The target is an EfeO-type cupredoxin-like domain-containing protein from Azospirillum.

Target sequence: MMSERGFAVGAAVLALWVGTAWAAEVVVEQQNKAFTPPSVTAQVGDTLTFTNGDLYTHNMFSGTLGHEFNLGGQNPGEKKSIRLTKAGTFEVECQIHPRMHLTVTVK

Starting antibody Fv, numbered sequentially along each chain: VH: EVQLVQSGAEVKKPGESLKISCRGSGYSLTKYFVGWVRQMPGKGLEWMGIIYPEYDESRYSPSFQGQVTISADKSINTAYLQWSSLKASDTAMYYCARTNVDYDNFNFYSDYWGQGTLVTVSS VL: DIQMTQSPSSLSASVGDRVTITCRASQSIKSYLNWYQQKPGKTPKLLIYAASKLQSGVPSRFSGSGSGTDFTLTISSLQPEDFATYYCQQDFIPSYYSFGQGTKVEIK

The two are predicted to dock like this:
Amino acid sequence: MMSERGFAVGAAVLALWVGTAWAAEVVVEQQNKAFTPPSVTAQVGDTLTFTNGDLYTHNMFSGTLGHEFNLGGQNPGEKKSIRLTKAGTFEVECQIHPRMHLTVTVK
Amino acid sequence: EVQLVQSGAEVKKPGESLKISCRGSGYSLTKYFVGWVRQMPGKGLEWMGIIYPEYDESRYSPSFQGQVTISADKSINTAYLQWSSLKASDTAMYYCARTNVDYDNFNFYSDYWGQGTLVTVSS
Amino acid sequence: DIQMTQSPSSLSASVGDRVTITCRASQSIKSYLNWYQQKPGKTPKLLIYAASKLQSGVPSRFSGSGSGTDFTLTISSLQPEDFATYYCQQDFIPSYYSFGQGTKVEIK
């Protein structure tokens, strides 16, 4: 009855698996007071990066419940990024230019 | 001298429409936002919404979305707050406020306020 | 929605006292915080913006501090004209621009 331990606790190794997926970078450019593209799809863990191709300051914020953020002012040529940590759909807007609207879907 | 002058006090009945005004002077309406703030009798300040008159586009607090309309007329430097059908619960003081931007920190703040418009809705 | 909670709801203090009013946000708002004063029967007046910047014309006895979720308005030496209600406001999420419930300061 002692040729093998009747059960193994070898499952402890599986608890330490930490997947290091390559985080994709999703880039959205601001040009002519618009987000380009106007909608994007991303994965949890991806980075969303905003570039400002206009000659004036922009801003990126989300008021979507559960996805709230504000990246402050973004000067011409400046990059700003946010890591996407929650699945869901949220809207990104500019406080200065109310017509600017981006839909982000994180899977 | 920057001033915001609001229209006078209103006494209305439930179901009536109302449009109150906020006229700016000493600055251009198109260079700033205009916010609207409600203060119910004996209560604190409540943000209702904001307009960017340059684009005639408004953003509302969720509690006020669909309850009021915020608008502006750039040609007379004036912002408006409007109800299509007043309720007794709309009895309050209503302030307009010029909202400025600190581009160094990208903060929005209300640096000049109107004198308020008292709206009384009696059943 | 970002909720702003002020503490205390009211206080009484003597002229010359140091008065501290706190404001807590339900989530980080960085330094996107303004303070307003409203004297009885009067319109609100801006005191502090960007958590710590003193508005022009506001006496230097007023100061603001904090970032993230916890903010403080301090009156270093209370004056009779400081009898008012004080409101914090977040400007982090434009759809709300939520005010705190207010803190009433009474002079003993």
């Amino acid at each position: 009855m002692m040729s093998e331990r009747g059960f193994a606790v070898g499952a402890a190794v599986l608890a330490l698996w930490v997947g290091t997926a390559w985080a994709a970078e999703v880039v959205v450019e601001q040009q002519n007071k618009a987000f380009t593209p106007p909608s994007v799809t991303a994965q949890v863990g991806d980075t969303l990066t905003f570039t400002n191709g206009d000659l004036y300051t922009h801003n990126m914020f989300s008021g979507t419940l559960g996805h709230e953020f504000n990246l402050g002012g973004q000067n011409p040529g400046e990059k700003k990024s946010i890591r996407l940590t929650k699945a869901g759909t949220f809207e990104v807007e500019c406080q200065i230019h109310p017509r600017m609207h981006l839909t982000v879907t994180v899977k | 001298e920057v001033q915001l002058v609001q229209s006078g006090a209103e006494v209305k009945k439930p179901g009536e429409s109302l449009k109150i005004s906020c006229r700016g002077s000493g600055y251009s309406l198109t260079k700033y936002f205009v916010g609207w703030v409600r203060q119910m009798p004996g209560k604190g300040l409540e943000w209702m919404g904001i307009i960017y008159p340059e684009y005639d586009e408004s953003r509302y607090s969720p509690s006020f979305q669909g309850q009021v309309t915020i608008s502006a007329d750039k040609s007379i430097n004036t912002a408006y707050l409007q109800w299509s059908s007043l309720k007794a619960s709309d009895t309050a003081m209503y302030y307009c406020a010029r909202t400025n931007v600190d581009y160094d920190n990208f903060n929005f703040y209300s640096d000049y306020w109107g004198q308020g418009t008292l709206v009384t809705v009696s059943s | 929605d970002i909720q702003m909670t002020q503490s205390p709801s009211s206080l009484s203090a003597s002229v010359g006292d140091r008065v501290t009013i706190t404001c807590r946000a339900s989530q980080s708002i960085k330094s996107y915080l303004n303070w307003y004063q409203q004297k009885p029967g009067k319109t609100p007046k801006l005191l502090i913006y960007a958590a710590s910047k003193l508005q022009s014309g506001v006496p230097s006895r007023f100061s603001g501090s904090g970032s993230g979720t916890d903010f403080t308005l301090t009156i270093s030496s209370l004056q009779p004209e400081d009898f008012a209600t004080y409101y914090c406001q977040q400007d982090f999420i434009p759809s709300y621009y939520s005010f705190g419930q207010g803190t009433k300061v009474e002079i003993k």

Every structure and effect reported here comes from computational prediction rather than measurement.

In the first round, the heavy Tyr55Phe/light Tyr97Trp variant is predicted to lose strength against the starting design, which remains the template. Heavy Tyr55, in CDR-H2, hydrogen-bonds to target Lys33 and rests against His97 and Pro98; phenylalanine keeps only the Pro98 contact. In CDR-L3, tryptophan gives up the hydrogen bond from light Tyr97 to target Gln95. New contacts elsewhere apparently do not make up for the two missing hydroxyls.

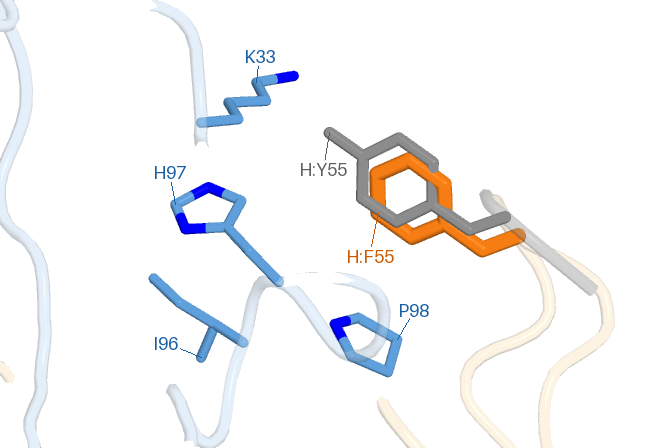
Heavy Tyr55Phe near target Lys33, His97 and Pro98, with the old side chain gray, the new one orange and target residues blue. Dashes in these pictures mark polar contacts in a single prediction; only those that persist from model to model count as bonds in the text.

Heavy Glu57Trp/Phe106Leu, placed in the template, seems highly unfavorable to predicted binding and is dropped. Heavy Glu57 forms a salt bridge with target Arg99, while heavy Phe106, in CDR-H3, covers target Asn59, Gly72, Gly73, Gln95 and Ile96. The edits remove a charge and a broad ring, but the variant cannot be placed reliably enough to reveal its contacts.

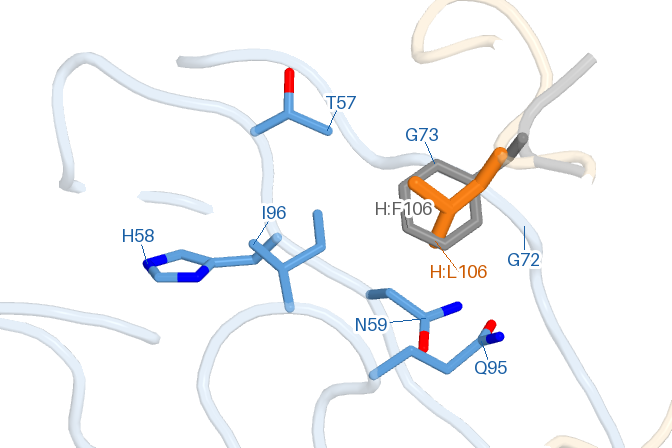
Heavy Phe106Leu with target Asn59, Gly72, Gly73, Gln95 and Ile96.

Built from the same template, light Pro94Ser/Tyr97Lys is predicted to be much the weaker binder and is set aside. Light Pro94 lies against target Phe61 and Gln95, whereas serine reaches only Gln95. Lysine merely grazes Gln95, where light Tyr97 made a hydrogen bond. Heavy Arg59 also leaves target Phe61, so poorer coverage of that ring may contribute.

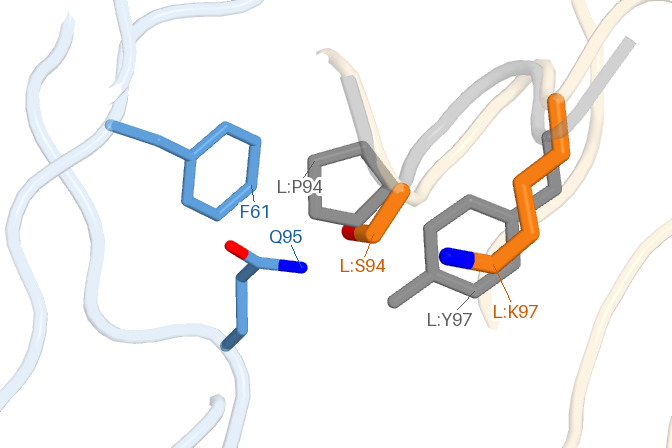
Light Pro94Ser/Tyr97Lys beside target Phe61 and Gln95.

Introduced into the template, heavy Tyr55Ser/light Phe92Ile is a large predicted setback and is not kept. Serine has a hydroxyl but lacks the reach of tyrosine, losing target Lys33, His97 and Pro98 and only brushing Arg99. In CDR-L3, isoleucine preserves the backbone hydrogen bond to target Asn70 but loses the contact with Phe69. Both aromatic rings probably supply useful surface.

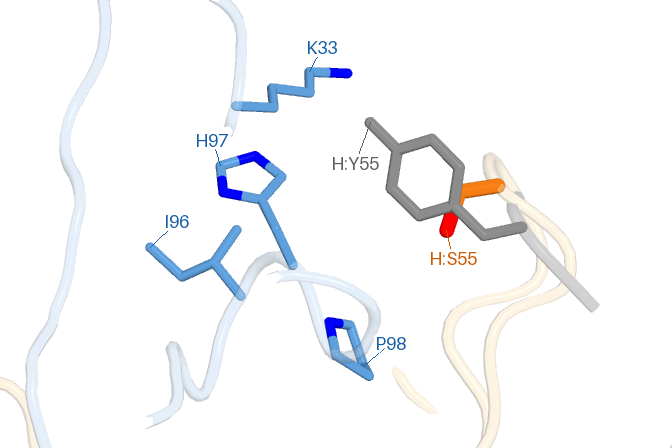
Heavy Tyr55Ser near target Lys33, His97 and Pro98.

The modelled interaction of heavy Phe33Trp/light Pro94Ile is weaker than that of the template, which stands. In CDR-H1, tryptophan meets target Pro98 where phenylalanine met Ile96. Light Ile94 retains target Phe61 and Gln95 and adds a backbone hydrogen bond to the latter, although heavy Phe106 loses its own Gln95 contact. These exchanges do not clearly explain the decline.

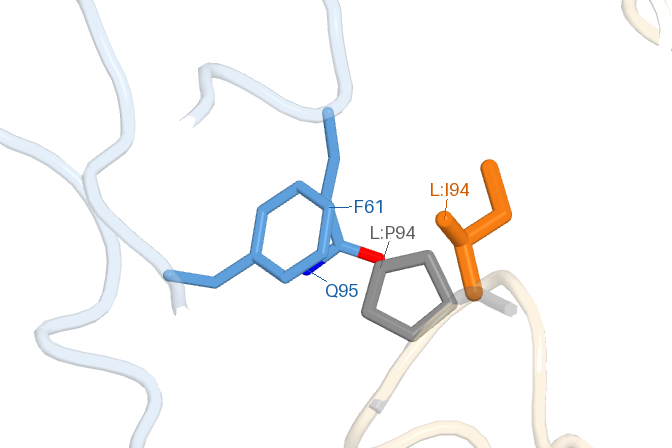
Light Pro94Ile against target Phe61 and Gln95.

Heavy Phe33Tyr/Glu57Arg appears strongly unfavorable in the prediction and is discarded. Heavy Tyr33 scarcely reaches target Ile96. Heavy Arg57 still lies along target Pro98 and Arg99, but it replaces a salt bridge with two neighboring positive charges. Repulsion is a likely contributor, though the paired edit prevents a firm assignment.

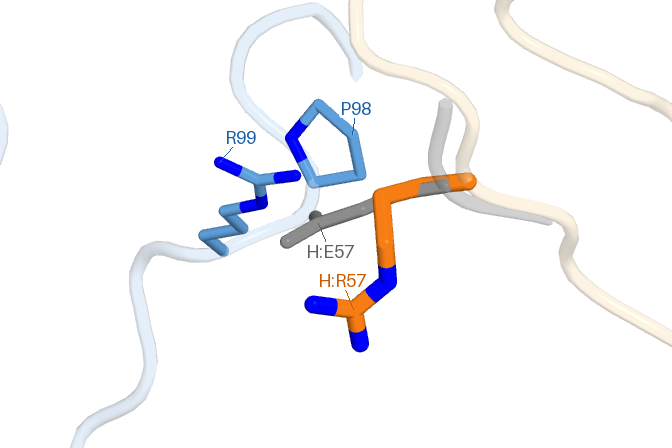
Heavy Glu57Arg beside target Pro98 and Arg99.

Toward the target, heavy Phe106Asn/light Ile93Arg is expected to be far weaker than the template, which is retained. A small amide replaces the ring spanning target Gly72, Gly73 and their neighbors. Arginine replaces an isoleucine touching target Glu68 and could in principle pair with it, but no dependable binding arrangement emerges to show this.

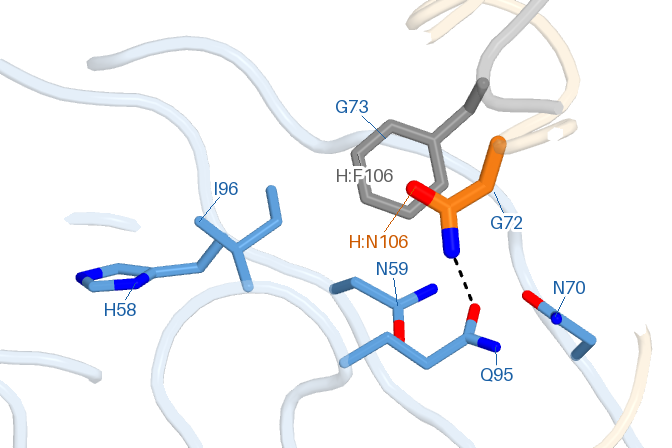
Heavy Phe106Asn with target Asn59, Gly72, Gly73, Gln95 and Ile96.

Heavy Val101Ile/Asn105Thr is a predicted improvement for binding and becomes the template. Neither original CDR-H3 residue touches the target consistently. The longer isoleucine just reaches target Ile96, threonine makes no lasting contact, and heavy Tyr52 gains a hydrogen bond to the backbone of target Gln95. The direct changes are small, so the benefit may come from how the loops settle.

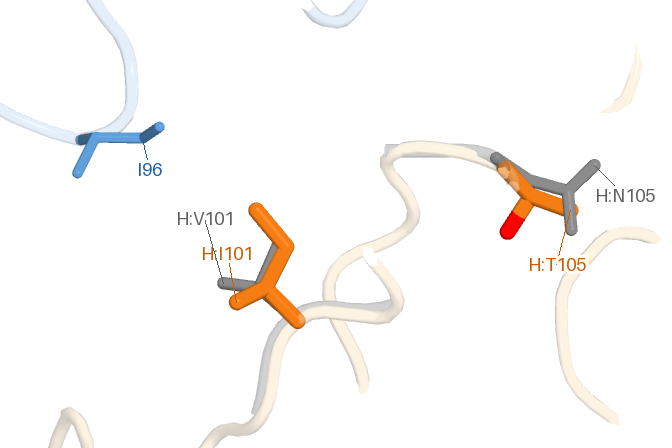
Heavy Val101Ile/Asn105Thr near target Ile96.

Heavy Tyr55Arg/Phe106Leu loses a great deal of predicted strength against this new template and is dropped. Heavy Tyr55, here hydrogen-bonded to target His97, gives way to a positive charge next to target Lys33. Leucine keeps part of the phenylalanine footprint but loses target Thr57 and Gln95. The salt bridge from heavy Glu57 to target Arg99 also disappears, suggesting a wider disturbance of CDR-H2.

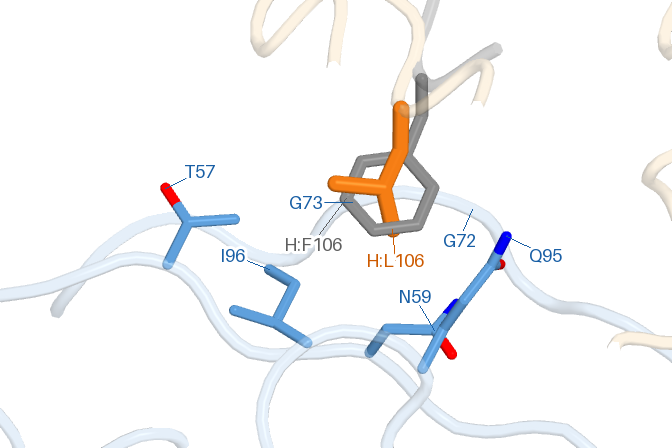
Heavy Phe106Leu among target Thr57, Asn59, Gly72, Gly73, Gln95 and Ile96.

When placed in the template, heavy Phe106Tyr/light Tyr96Arg seems unfavorable to modelled binding and is not adopted. The added hydroxyl bonds to target Thr57, but the ring loses Asn59 and Gln95. Light Arg96 bonds to the backbone of target Gly63, which tyrosine only skimmed. The new hydrogen bonds may not repay the altered fit of the ring and the departure of heavy Arg59 from target Phe61.

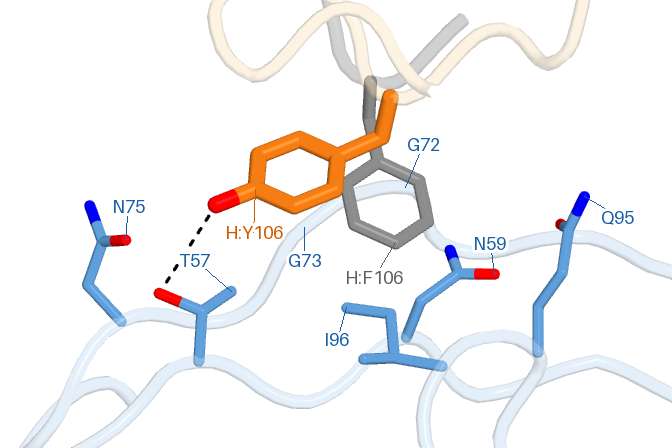
Heavy Phe106Tyr near target Thr57, Asn59, Gly72, Gly73 and Ile96.

The heavy Tyr52Thr/light Ile93Gln variant is computed to be the weaker binder, leaving the template unchanged. In CDR-H2, threonine still touches target Pro98 but loses the hydrogen bond to the Gln95 backbone, presumably because it is too short. Light Ile93 lies against target Gly63 and Glu68, whereas glutamine finds no stable partner.

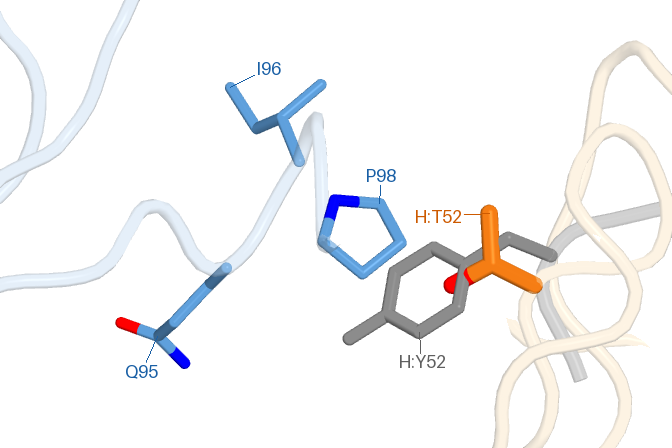
Heavy Tyr52Thr beside target Gln95, Ile96 and Pro98.

Heavy Arg59Pro/light Tyr32His is a severe setback for predicted binding and is rejected. Heavy Arg59, in CDR-H2, rests on target Phe61 and forms a salt bridge with Glu93. Proline does neither, only grazing Pro98, and may also strain the local backbone. In CDR-L1, the smaller histidine keeps little of the tyrosine's contact with target Asn70.

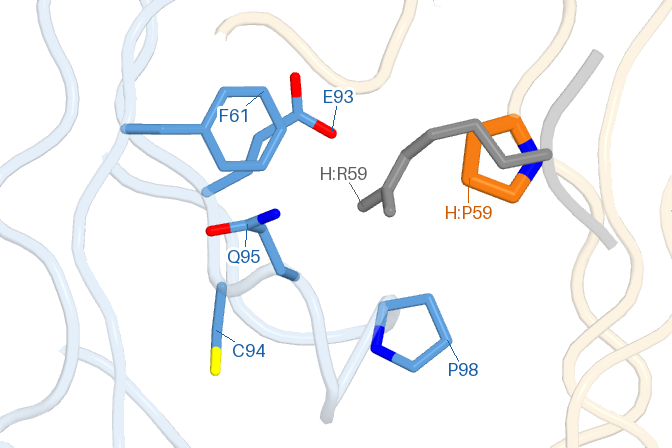
Heavy Arg59Pro with target Phe61, Glu93 and Pro98.

The interaction made by heavy Phe33Arg/Phe108Ser is predicted to gain strength, and this variant becomes the template. Heavy Phe33 has only marginal contact with target Ile96, while arginine bonds to the Gln95 backbone. In CDR-H3, serine hydrogen-bonds to Gln95 where phenylalanine simply leaned on it, and heavy Ile101 now touches it too. This glutamine seems better served by polar partners at these positions, although neither edit is tested alone.

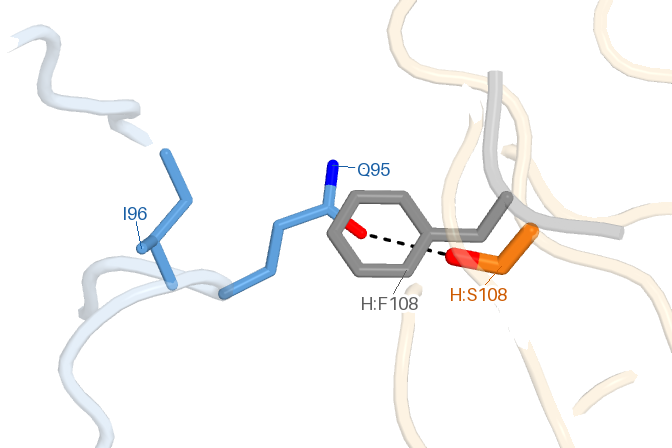
Heavy Phe108Ser next to target Gln95 and Ile96.

In the updated template, heavy Tyr55Leu/Tyr103Leu appears unfavorable to predicted binding and is left behind. Heavy Leu55 reproduces the contacts that tyrosine now makes with target Pro98 and Arg99, including a backbone hydrogen bond. Heavy Leu103, in CDR-H3, loses target Ile96, and light Tyr96 loses its bond to target Gly63. The contacts thus point more toward heavy position 103, without isolating it.

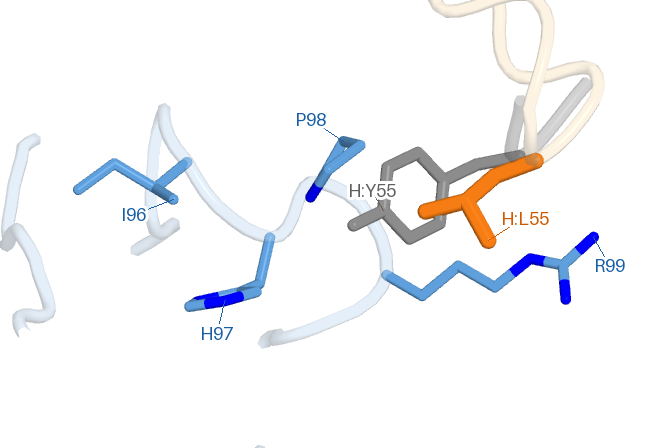
Heavy Tyr55Leu near target His97, Pro98 and Arg99.

Built from the template, heavy Ser58Met/light Tyr96Lys is predicted to be the stronger binder and takes its place. Heavy position 58 makes no steady contact with either side chain. Lysine keeps the hydrogen bond to the backbone of target Gly63 without the tyrosine's packing, and light Ser95 gains contact with target Phe61. A better seating of CDR-L3 is possible, but the contacts explain little of the gain.

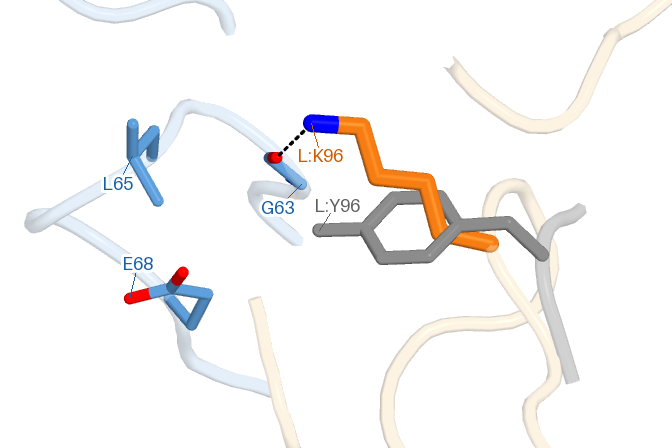
Light Tyr96Lys near target Gly63, Leu65 and Glu68.

Introduced into this binder, light Lys30Asn/Phe92Gln is a predicted setback and is not carried forward. Light Lys30, in CDR-L1, bonds to the backbone of target Asn70, which the shorter asparagine hardly reaches. Light Gln92 retains the backbone hydrogen bond but loses the ring's packing against target Phe69 and Asn70. As with isoleucine earlier, that bond alone seems insufficient.

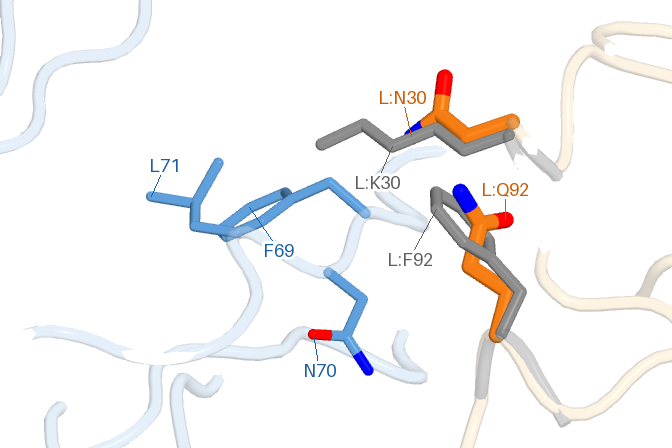
Light Lys30Asn/Phe92Gln beside target Phe69, Asn70 and Leu71.

Heavy Phe106Gln/light Ser95Ile loses modelled strength against the template, which is kept. Glutamine preserves the backbone hydrogen bond to target Gln95 but gives up Thr57 and Gly72, and heavy Tyr103 loses target Ile96. Light Ile95 touches target Phe61 just as serine does. A flexible amide probably covers the glycine-rich surface less well than a flat ring.

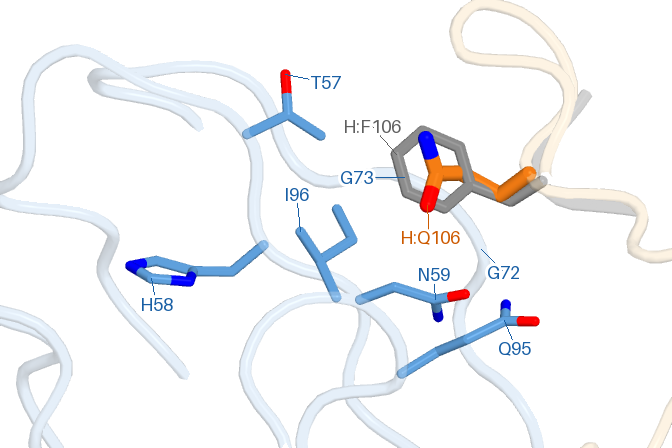
Heavy Phe106Gln among target Thr57, Asn59, Gly72, Gly73, Gln95 and Ile96.

The best design overall combines heavy Phe33Arg/Ser58Met/Val101Ile/Asn105Thr/Phe108Ser with light Tyr96Lys. It is predicted to bind far better than the starting design, through a confidently modelled interface.

Final sequence: VH: EVQLVQSGAEVKKPGESLKISCRGSGYSLTKYRVGWVRQMPGKGLEWMGIIYPEYDEMRYSPSFQGQVTISADKSINTAYLQWSSLKASDTAMYYCARTNIDYDTFNSYSDYWGQGTLVTVSS VL: DIQMTQSPSSLSASVGDRVTITCRASQSIKSYLNWYQQKPGKTPKLLIYAASKLQSGVPSRFSGSGSGTDFTLTISSLQPEDFATYYCQQDFIPSKYSFGQGTKVEIK

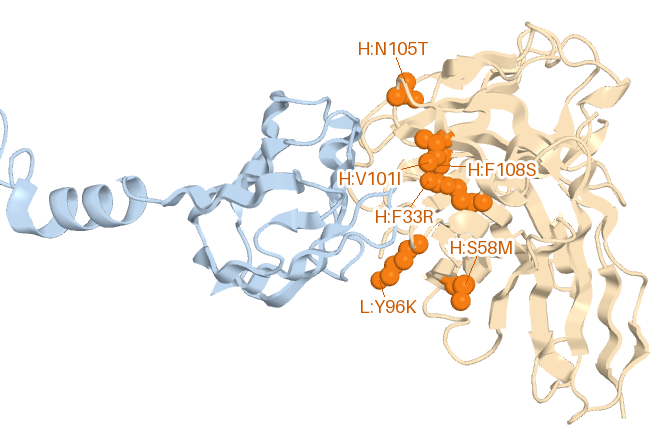
The final complex, with the target pale blue, the binder pale orange and side chains that differ from the start shown as orange spheres.

Because all edits come in pairs, the preferences at single positions are inferences. The predictions favor a binder that surrounds the target loop from Gln95 to Arg99. Gln95 suits hydrogen-bonding partners, here heavy Arg33 and Ser108, with heavy Ile101 alongside. Ile96 and Pro98 suit aromatic cover from heavy Tyr103, Tyr52 and Tyr55. Heavy Phe106 spans the neighboring Thr57, Asn59, Gly72 and Gly73, and every variant replacing it fares worse, even with tyrosine. The charged target residues call for complements: heavy Glu57 for Arg99 and heavy Arg59 for Glu93.

On the light chain, the predictions favor Phe92 and Tyr32 around target Phe69 and Asn70, Ile93 beside Glu68, and Pro94 against Phe61. Long donors, light Lys30 and Lys96, reach the target backbone at Asn70 and Gly63, and light Tyr97 appears worth preserving. The changes to avoid are positive charge at heavy 55 or 57, near target Lys33 and Arg99, loss of either salt bridge, and smaller side chains in place of the rings that cover Ile96, Pro98, Phe69 and the glycine pair.